User: The target is [Ribosomal protein bS18]-alanine N-acetyltransferase from Nitrosomonadales.

Target sequence: MSAVLNNAPSFRPMCLDDLDKVMASELKIYSHPWTFGNFRDSLNAGYSCWIYEYGESLIGYGLVMLAAGEAHLLNVGIAKEWQRQGMGRKLMQHLIKVSREYQAEFMFLEVRPSNIPAIRLYEDIGFNEMAIRKNYYPAHGGREDAVLMGMTL

Starting minibinder, the initial reference: DEELQRLLDEVLAKQRELAEAIRKVEDEEEAEKLRKKRRELMDQVFAMFRKLRKAERAGETEKAAEIEKELLQLLKDIIKQFQALRAKAQALAQ

In silico complex, binder last:
């Protein structure tokens, strides 16, 4: 019999000690990852920053800026070994729940047009494509636009 | 389109300004009425964008152009409504 019968994936607030693990995943996930400083600055600014974990395994992370009755998803990542298992949806549902608890009434995000799986997930959740931010993201050989998406919470 | 994006940015700024003004309203019943109206106006924005993108994905070019014209008009009207609601919130906060 396992000593930990209720060991299930869970969410907890991110802290500075998490950042080495978060960065290791971020570097594996994205061609143009956030820097360590971007994560550190988000924590120091008091943003809503979350770890999604199973035991000692990092499933993912999410960072939301909550202000003025809205939530802005700043970064979200699912560790490579956990991808395509519905974990992205569960992480988004948690971030939405936290944003509603803060009494945010809208959520916004930017996403690369090339990230079709993310766009489809966001549309399924209820986000609506609104605008194109020209040359927003760095990309190989230049820059890539961003799709701005938004929804009522 | 550059005009659509400019108006959307203004809508987003104006609804933010309204939210900040509402935070200063002490009468919670009045504050909730203002928050509900802010939400309803933004729901109209989200719905019209969904309609536009649906037409675009379907290749309905003339329909998409008509919806975009309607959306431009909606955004201009919503900016005015947010400005009026902000003024109401400011008066209630005095």
């Amino acid at each position: 019999m396992s000593a930990v019968l209720n060991n299930a994936p869970s969410f907890r607030p991110m802290c500075l000690d998490d950042l080495d693990k978060v960065m290791a995943s971020e570097l594996k996930i994205y061609s143009h990852p956030w820097t360590f400083g971007n994560f550190r600055d988000s924590l120091n600014a008091g943003y809503s920053c979350w770890i999604y974990e199973y035991g000692e395994s990092l499933i993912g992370y999410g960072l939301v800026m909550l202000a003025a009755g809205e939530a802005h998803l700043l970064n979200v990542g699912i560790a490579k070994e956990w991808q395509r298992q519905g974990m992205g949806r569960k992480l988004m549902q948690h971030l939405i729940k936290v944003s509603r608890e803060y009494q945010a009434e809208f959520m916004f995000l930017e996403v690369r047009p090339s990230n079709i799986p993310a766009i489809r997930l966001y549309e399924d959740i209820g986000f609506n494509e609104m605008a194109i931010r020209k040359n927003y993201y760095p990309a190989h050989g230049g820059r890539e636009d961003a799709v701005l998406m938004g929804m009522t919470l | 389109d550059e005009e659509l994006q400019r108006l959307l940015d203004e809508v987003l700024a104006k609804q933010r300004e309204l939210a900040e003004a509402i935070r200063k309203v002490e009468d919670e019943e009045e504050a909730e009425k203002l928050r509900k109206k802010r939400r309803e106006l933004m729901d109209q924005v989200f719905a019209m964008f969904r309609k536009l993108r649906k037409a675009e994905r379907a290749g309905e070019t003339e329909k998409a152009a008509e919806i975009e014209k309607e959306l431009l008009q909606l955004l201009k009207d919503i900016i005015k409504q947010f400005q009026a609601l902000r003024a109401k919130a400011q008066a209630l906060a005095q």

All structures and binding effects here are computed, not measured.

Do you estimate that p.Arg39Lys/p.Arg50Met in the binder strengthens, weakens or preserves binding?

Model: Weakens it greatly, by this prediction. In the binder's second helix, Lys39 loses arginine's salt bridge to target Glu105, though it gains a hydrogen bond to the target's Leu153 backbone. Met50 still touches target Asn128 but no longer hydrogen-bonds to it. Either loss could contribute.

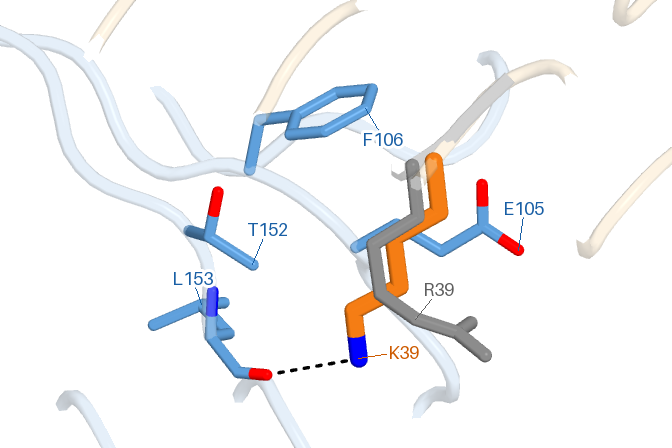
Binder p.Arg39Lys, with the old side chain gray, the new one orange, and target residues including Glu105 and Leu153 blue. Throughout, dashed lines are the polar contacts of just the one model drawn; a bond that most other predictions lack is treated as absent in the text.

User: Would p.Val45Ile/p.Phe46Ser help or hurt the interaction?

Model: Hurt badly, the model predicts. Binder Val45 only grazes target Met130, but its neighbor Phe46 lies against the target's strands at Phe106, Phe108, Met130, Gly150, Met151 and Thr152. Small, polar serine probably cannot cover that largely nonpolar patch, although the variant cannot be placed reliably.

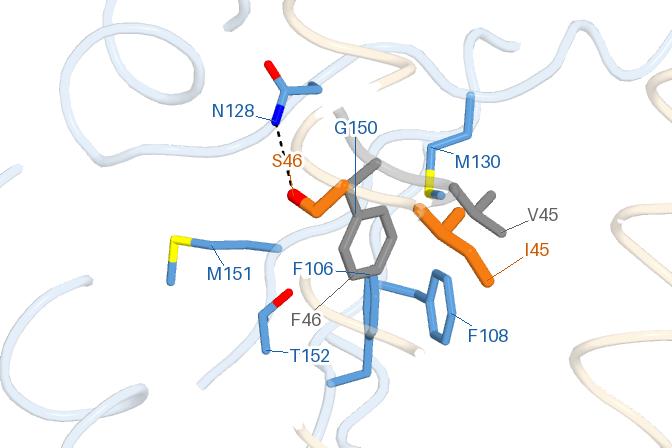
Binder p.Val45Ile/p.Phe46Ser with target Phe106, Phe108 and Met130.

User: Is p.Arg53Phe a poorer binder than the reference?

Model: Yes, it is predicted to be poorer. In the second helix, phenylalanine rests against target Glu129 and Met130 but lacks arginine's hydrogen bond to the Met130 backbone. The added packing apparently does not compensate.

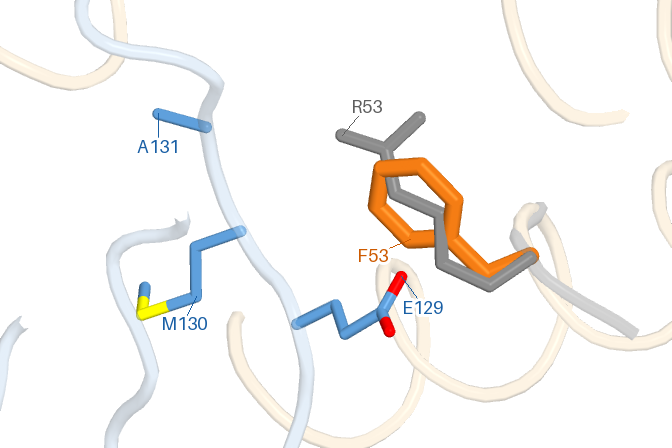
Binder p.Arg53Phe with target Glu129 and Met130.

User: Can I order p.Leu8Phe/p.Arg38Glu without worrying about losing binding?

Model: No, predicted binding drops sharply. In the binder's first helix, Phe8 keeps contact with target Met130 and adds Leu148. In the second, Glu38 loses arginine's hydrogen bond to the target's Ala68 backbone and sits near target Glu105. Binder Gln15 and Arg53 also lose hydrogen bonds. Repulsion between the glutamates is plausible, but the substitutions' effects cannot be separated.

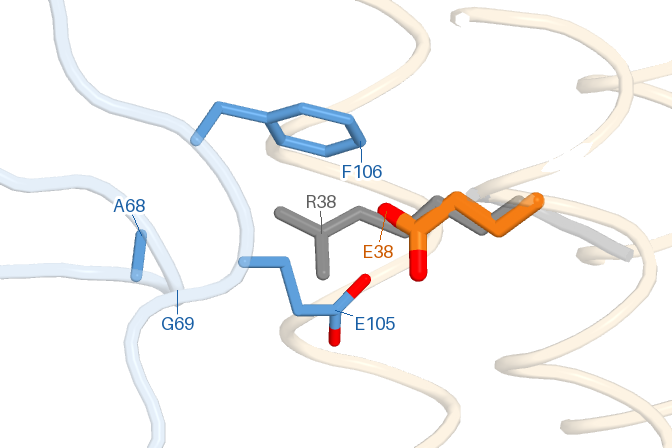
Binder p.Arg38Glu with target Ala68, Glu105 and Phe106.

User: Evaluate p.Arg16Asn: better binder, worse binder, or equivalent?

Model: Worse, as modelled. Arg16, in the binder's first helix, lies against target Glu70 and forms a salt bridge with it. Shorter, neutral asparagine offers only a hydrogen bond, suggesting that charge or reach matters here.

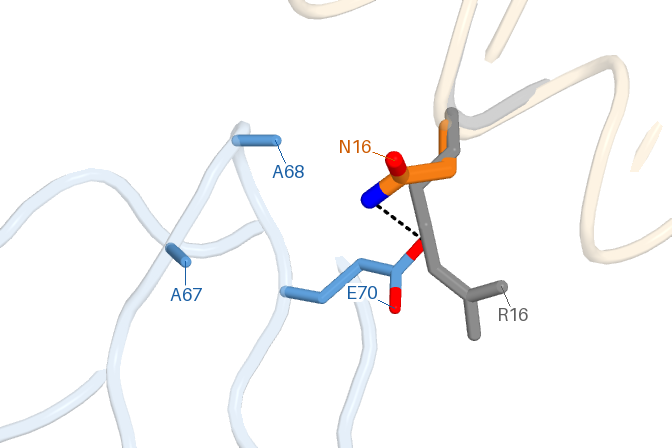
Binder p.Arg16Asn with target Ala68 and Glu70.

User: What is your best estimate for p.Gln5Leu: is binding strengthened, weakened or preserved?

Model: Preserved, by this prediction. Early in the first helix, the side chain trades contact with target Ala131 for Arg133, while packing elsewhere shows both gains and losses. With no clear advantage, the substitution is not kept.

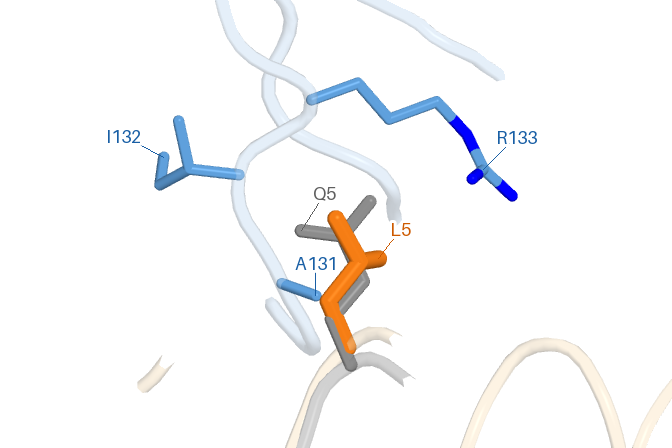
Binder p.Gln5Leu with target Ala131 and Arg133.

User: Would p.Asp9Tyr/p.Arg57Lys help or hurt?

Model: Neither, really, in the model. Binder Tyr9 gives up aspartate's salt bridge to target Arg133 and lies against target Ala131 and Leu148. Binder Lys57 keeps the bridge to target Glu123 but loses the one to Glu129. New packing may offset those losses, or the bridges may contribute little. The reference stays.

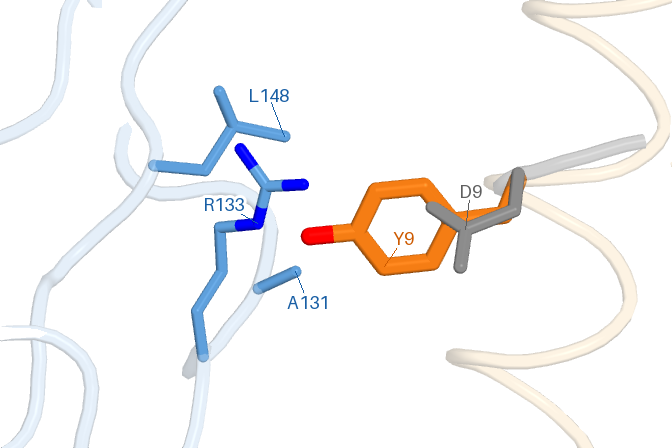
Binder p.Asp9Tyr with target Ala131, Arg133 and Leu148.

User: Is p.Glu20Val a poorer binder than the reference?

Model: No, it is computed to be equivalent, and is not kept. Glu20, in the binder's first helix, only brushes target Ala68, and valine makes no lasting contact, so little seems at stake.

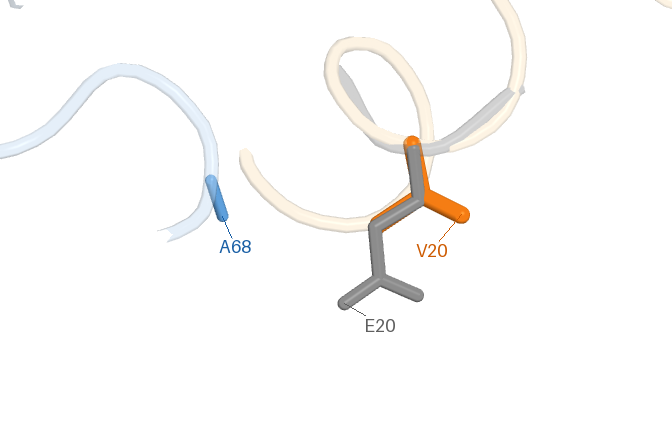
Binder p.Glu20Val with target Ala68.

User: Can I order p.Arg50Phe and expect to keep binding?

Model: No, binding is expected to drop. Arginine both touches and hydrogen-bonds to target Asn128, whereas phenylalanine hardly meets it. That target amide probably favors a polar partner.

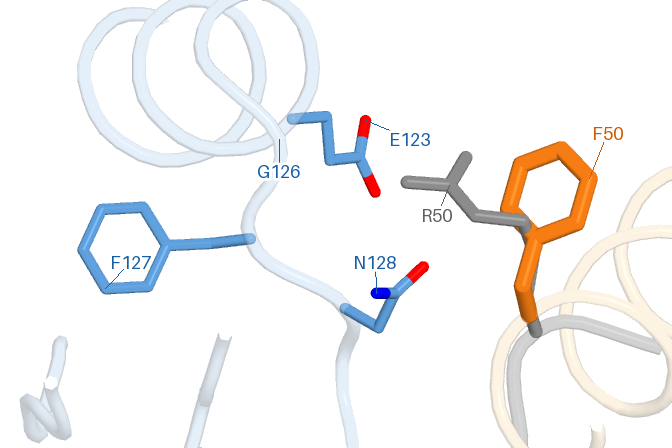
Binder p.Arg50Phe with target Phe127 and Asn128.

User: Evaluate p.Arg16Lys/p.Phe46Tyr: better, worse, or equivalent?

Model: Far worse, by prediction. Binder Lys16 touches target Ala68 and Glu70 but loses the salt bridge despite retaining positive charge. Binder Tyr46 keeps most of phenylalanine's contacts, exchanging target Phe108 for Asn128. Its hydroxyl may suit the patch poorly, though either conservative substitution could be responsible.

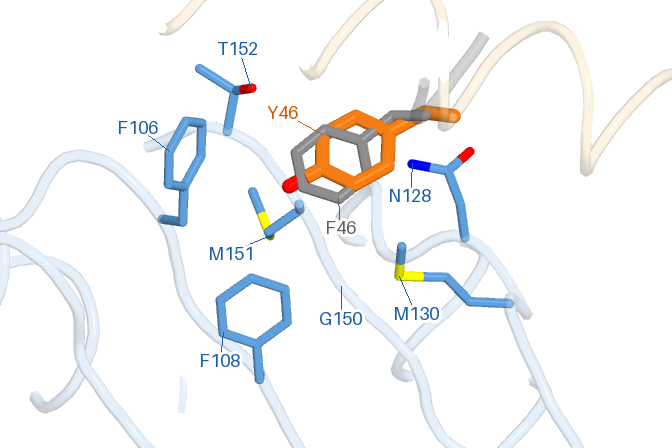
Binder p.Phe46Tyr with target Phe108, Asn128 and Met130.

User: Do you estimate that p.Gln15Glu strengthens, weakens or preserves binding?

Model: Preserves it, as computed. This first-helix side chain stays against target Phe106 but loses its hydrogen bond to target Glu70, placing a like charge nearby. The contacts do not explain why that is tolerated, though the bond may be dispensable. The reference is unchanged.

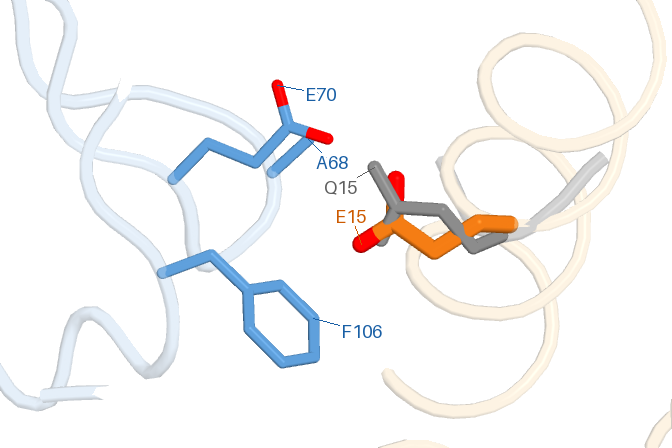
Binder p.Gln15Glu with target Glu70 and Phe106.

User: Would p.Arg39His help or hurt?

Model: Hurt greatly, the model says. Histidine still touches target Thr152, but the salt bridge to target Glu105 disappears, probably because histidine is shorter and mostly neutral. The earlier lysine variant also loses this bridge, suggesting that arginine's geometry matters alongside its charge.

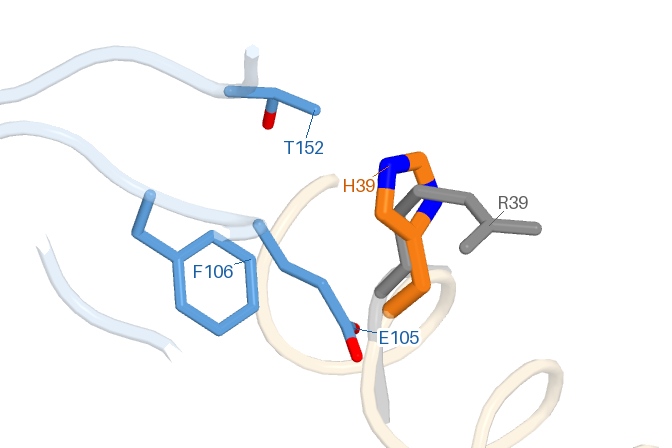
Binder p.Arg39His with target Glu105 and Thr152.

User: Is p.Leu12Gly/p.Phe46Asn a poorer binder than the reference?

Model: Yes, far poorer by prediction. Binder Leu12 and Phe46 both meet target Phe108 in the reference. The substitutions remove nonpolar bulk from both helices, and glycine may loosen the first. This is inference, since the variant has no trustworthy bound arrangement.

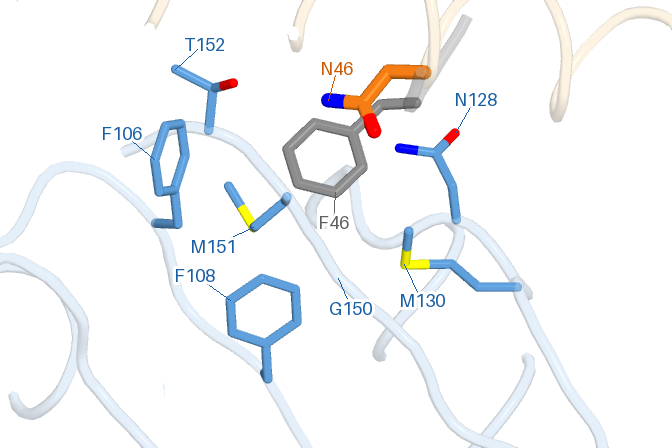
Binder p.Phe46Asn, overlaid on the reference pose, with target Phe106, Phe108 and Met130.

User: Can I order p.Phe46Asp without risking binding?

Model: No, predicted binding falls steeply. The binder's placement is again uncertain, but this time only Phe46 changes. A short, charged side chain is probably ill suited to the nonpolar surface that the ring covers.

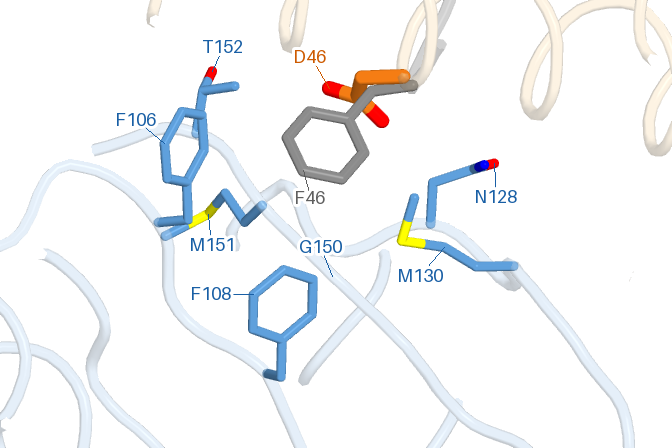
Binder p.Phe46Asp with target Phe106, Phe108 and Met130.

User: Evaluate p.Gln15Leu: better binder, worse binder, or equivalent?

Model: Better, as modelled, and it becomes the reference. Leucine gives up the hydrogen bond to target Glu70, keeps target Phe106 and also reaches Phe108. Elsewhere, binder Arg35 gains packing against target Glu105, while binder Arg50 loses packing against target Asn128. Together with the tolerated glutamate, this suggests that covering the aromatic pair matters more at position 15 than the hydrogen bond.

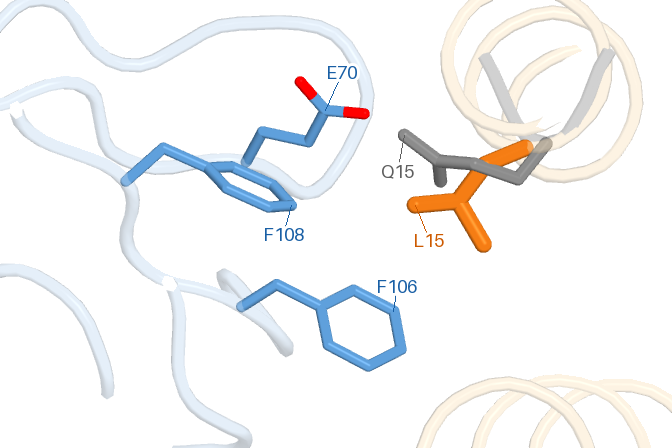
Binder p.Gln15Leu with target Glu70, Phe106 and Phe108.

User: By your estimate, does p.Ala19Gly/p.Leu41Lys strengthen, weaken or preserve binding?

Model: Strengthens it, by this prediction, so both substitutions join p.Gln15Leu in the reference. Binder position 19 only skims target Ala68 before and after, and position 41, in the second helix, has no consistent target contact either way. The contacts do not explain the gain, and neither substitution can be credited alone.

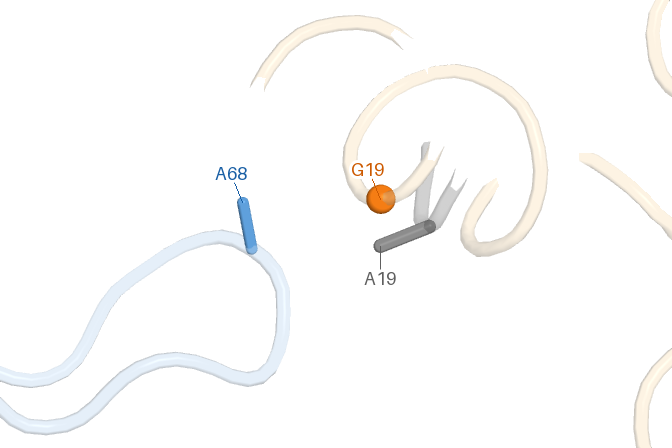
Binder p.Ala19Gly with target Ala68.

User: Would p.Leu4Ile/p.Leu8Val help or hurt?

Model: Neither, in the model, so the reference stays. Binder Ile4 newly grazes target Met130, while Val8 shifts from that methionine to target Ala131. Binder Phe46 and Arg50 gain packing against target Asn128. This end of the first helix seems to tolerate modest nonpolar exchanges.

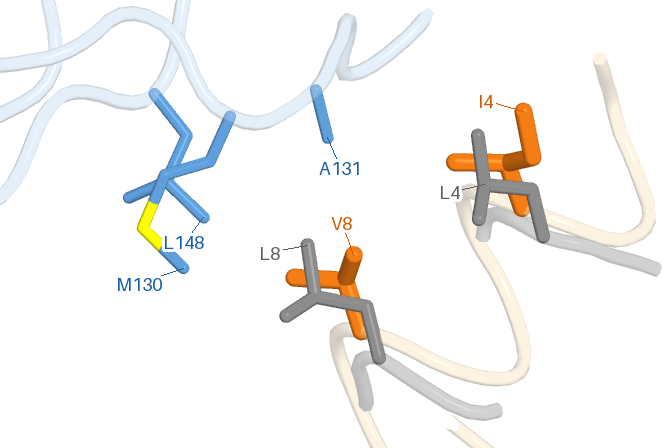
Binder p.Leu4Ile/p.Leu8Val with target Met130 and Ala131.

User: Is p.Glu20Tyr/p.Arg35Glu a poorer binder than the reference?

Model: Yes, it is predicted to be poorer. Binder Tyr20 makes fuller contact with target Ala68, but Glu35, in the second helix, replaces a salt bridge to target Glu105 with a nearby like charge. Binder Arg39 also shifts its packing from that glutamate to target Thr152. The charge reversal is a likely cause, though it is not isolated.

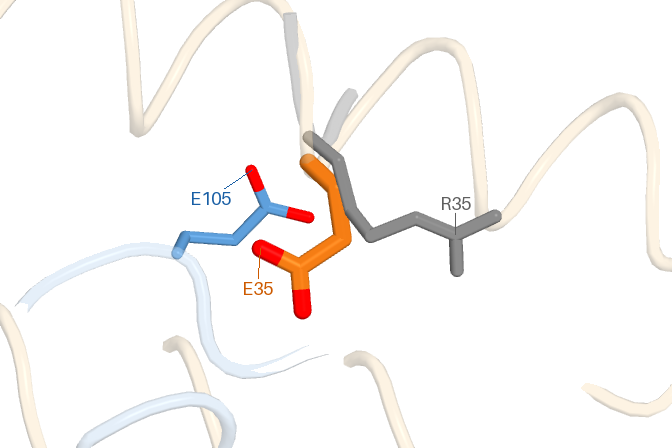
Binder p.Arg35Glu with target Glu105.

User: Which design is best overall?

Model: The one carrying p.Gln15Leu/p.Ala19Gly/p.Leu41Lys. It is predicted to bind far better than the starting design, with a confidently modelled interface.

Its sequence: DEELQRLLDEVLAKLRELGEAIRKVEDEEEAEKLRKKRREKMDQVFAMFRKLRKAERAGETEKAAEIEKELLQLLKDIIKQFQALRAKAQALAQ

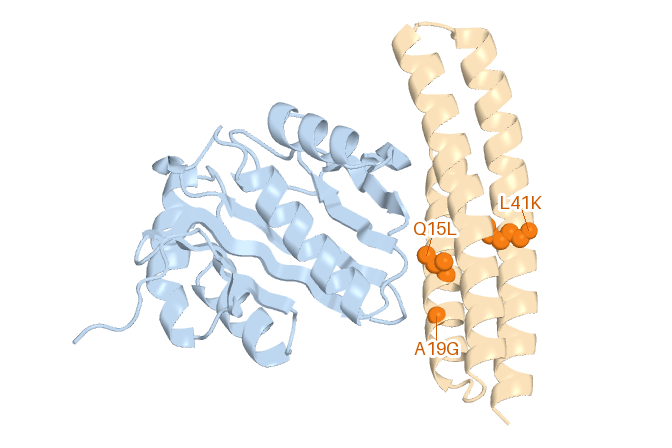
The final complex, with the target pale blue, the binder pale orange, and side chains that differ from the start as orange spheres.

User: What does this target want from a binder?

Model: The predictions favor a nonpolar center covering target Phe106, Phe108 and Met130. Binder Phe46 and Leu15 have the clearest support, with Leu8, Leu12, Met42 and Phe49 packing around them.

Around that center, they favor binder arginines: Arg39 and Arg16 for salt bridges to target Glu105 and Glu70, and Arg50 and Arg53 for hydrogen bonds to target Asn128 and the Met130 backbone, respectively. Binder Arg35 and Arg38 also look worth keeping, as do Gly19 and Lys41, though that evidence comes only from paired substitutions. Binder positions 5 and 20 appear more forgiving.

The predictions argue against small polar or charged residues at binder position 46, phenylalanine in place of the hydrogen-bonding arginines, and probably acidic side chains near target Glu105. Even lysine should not be assumed to replace arginine at binder positions 16 and 39.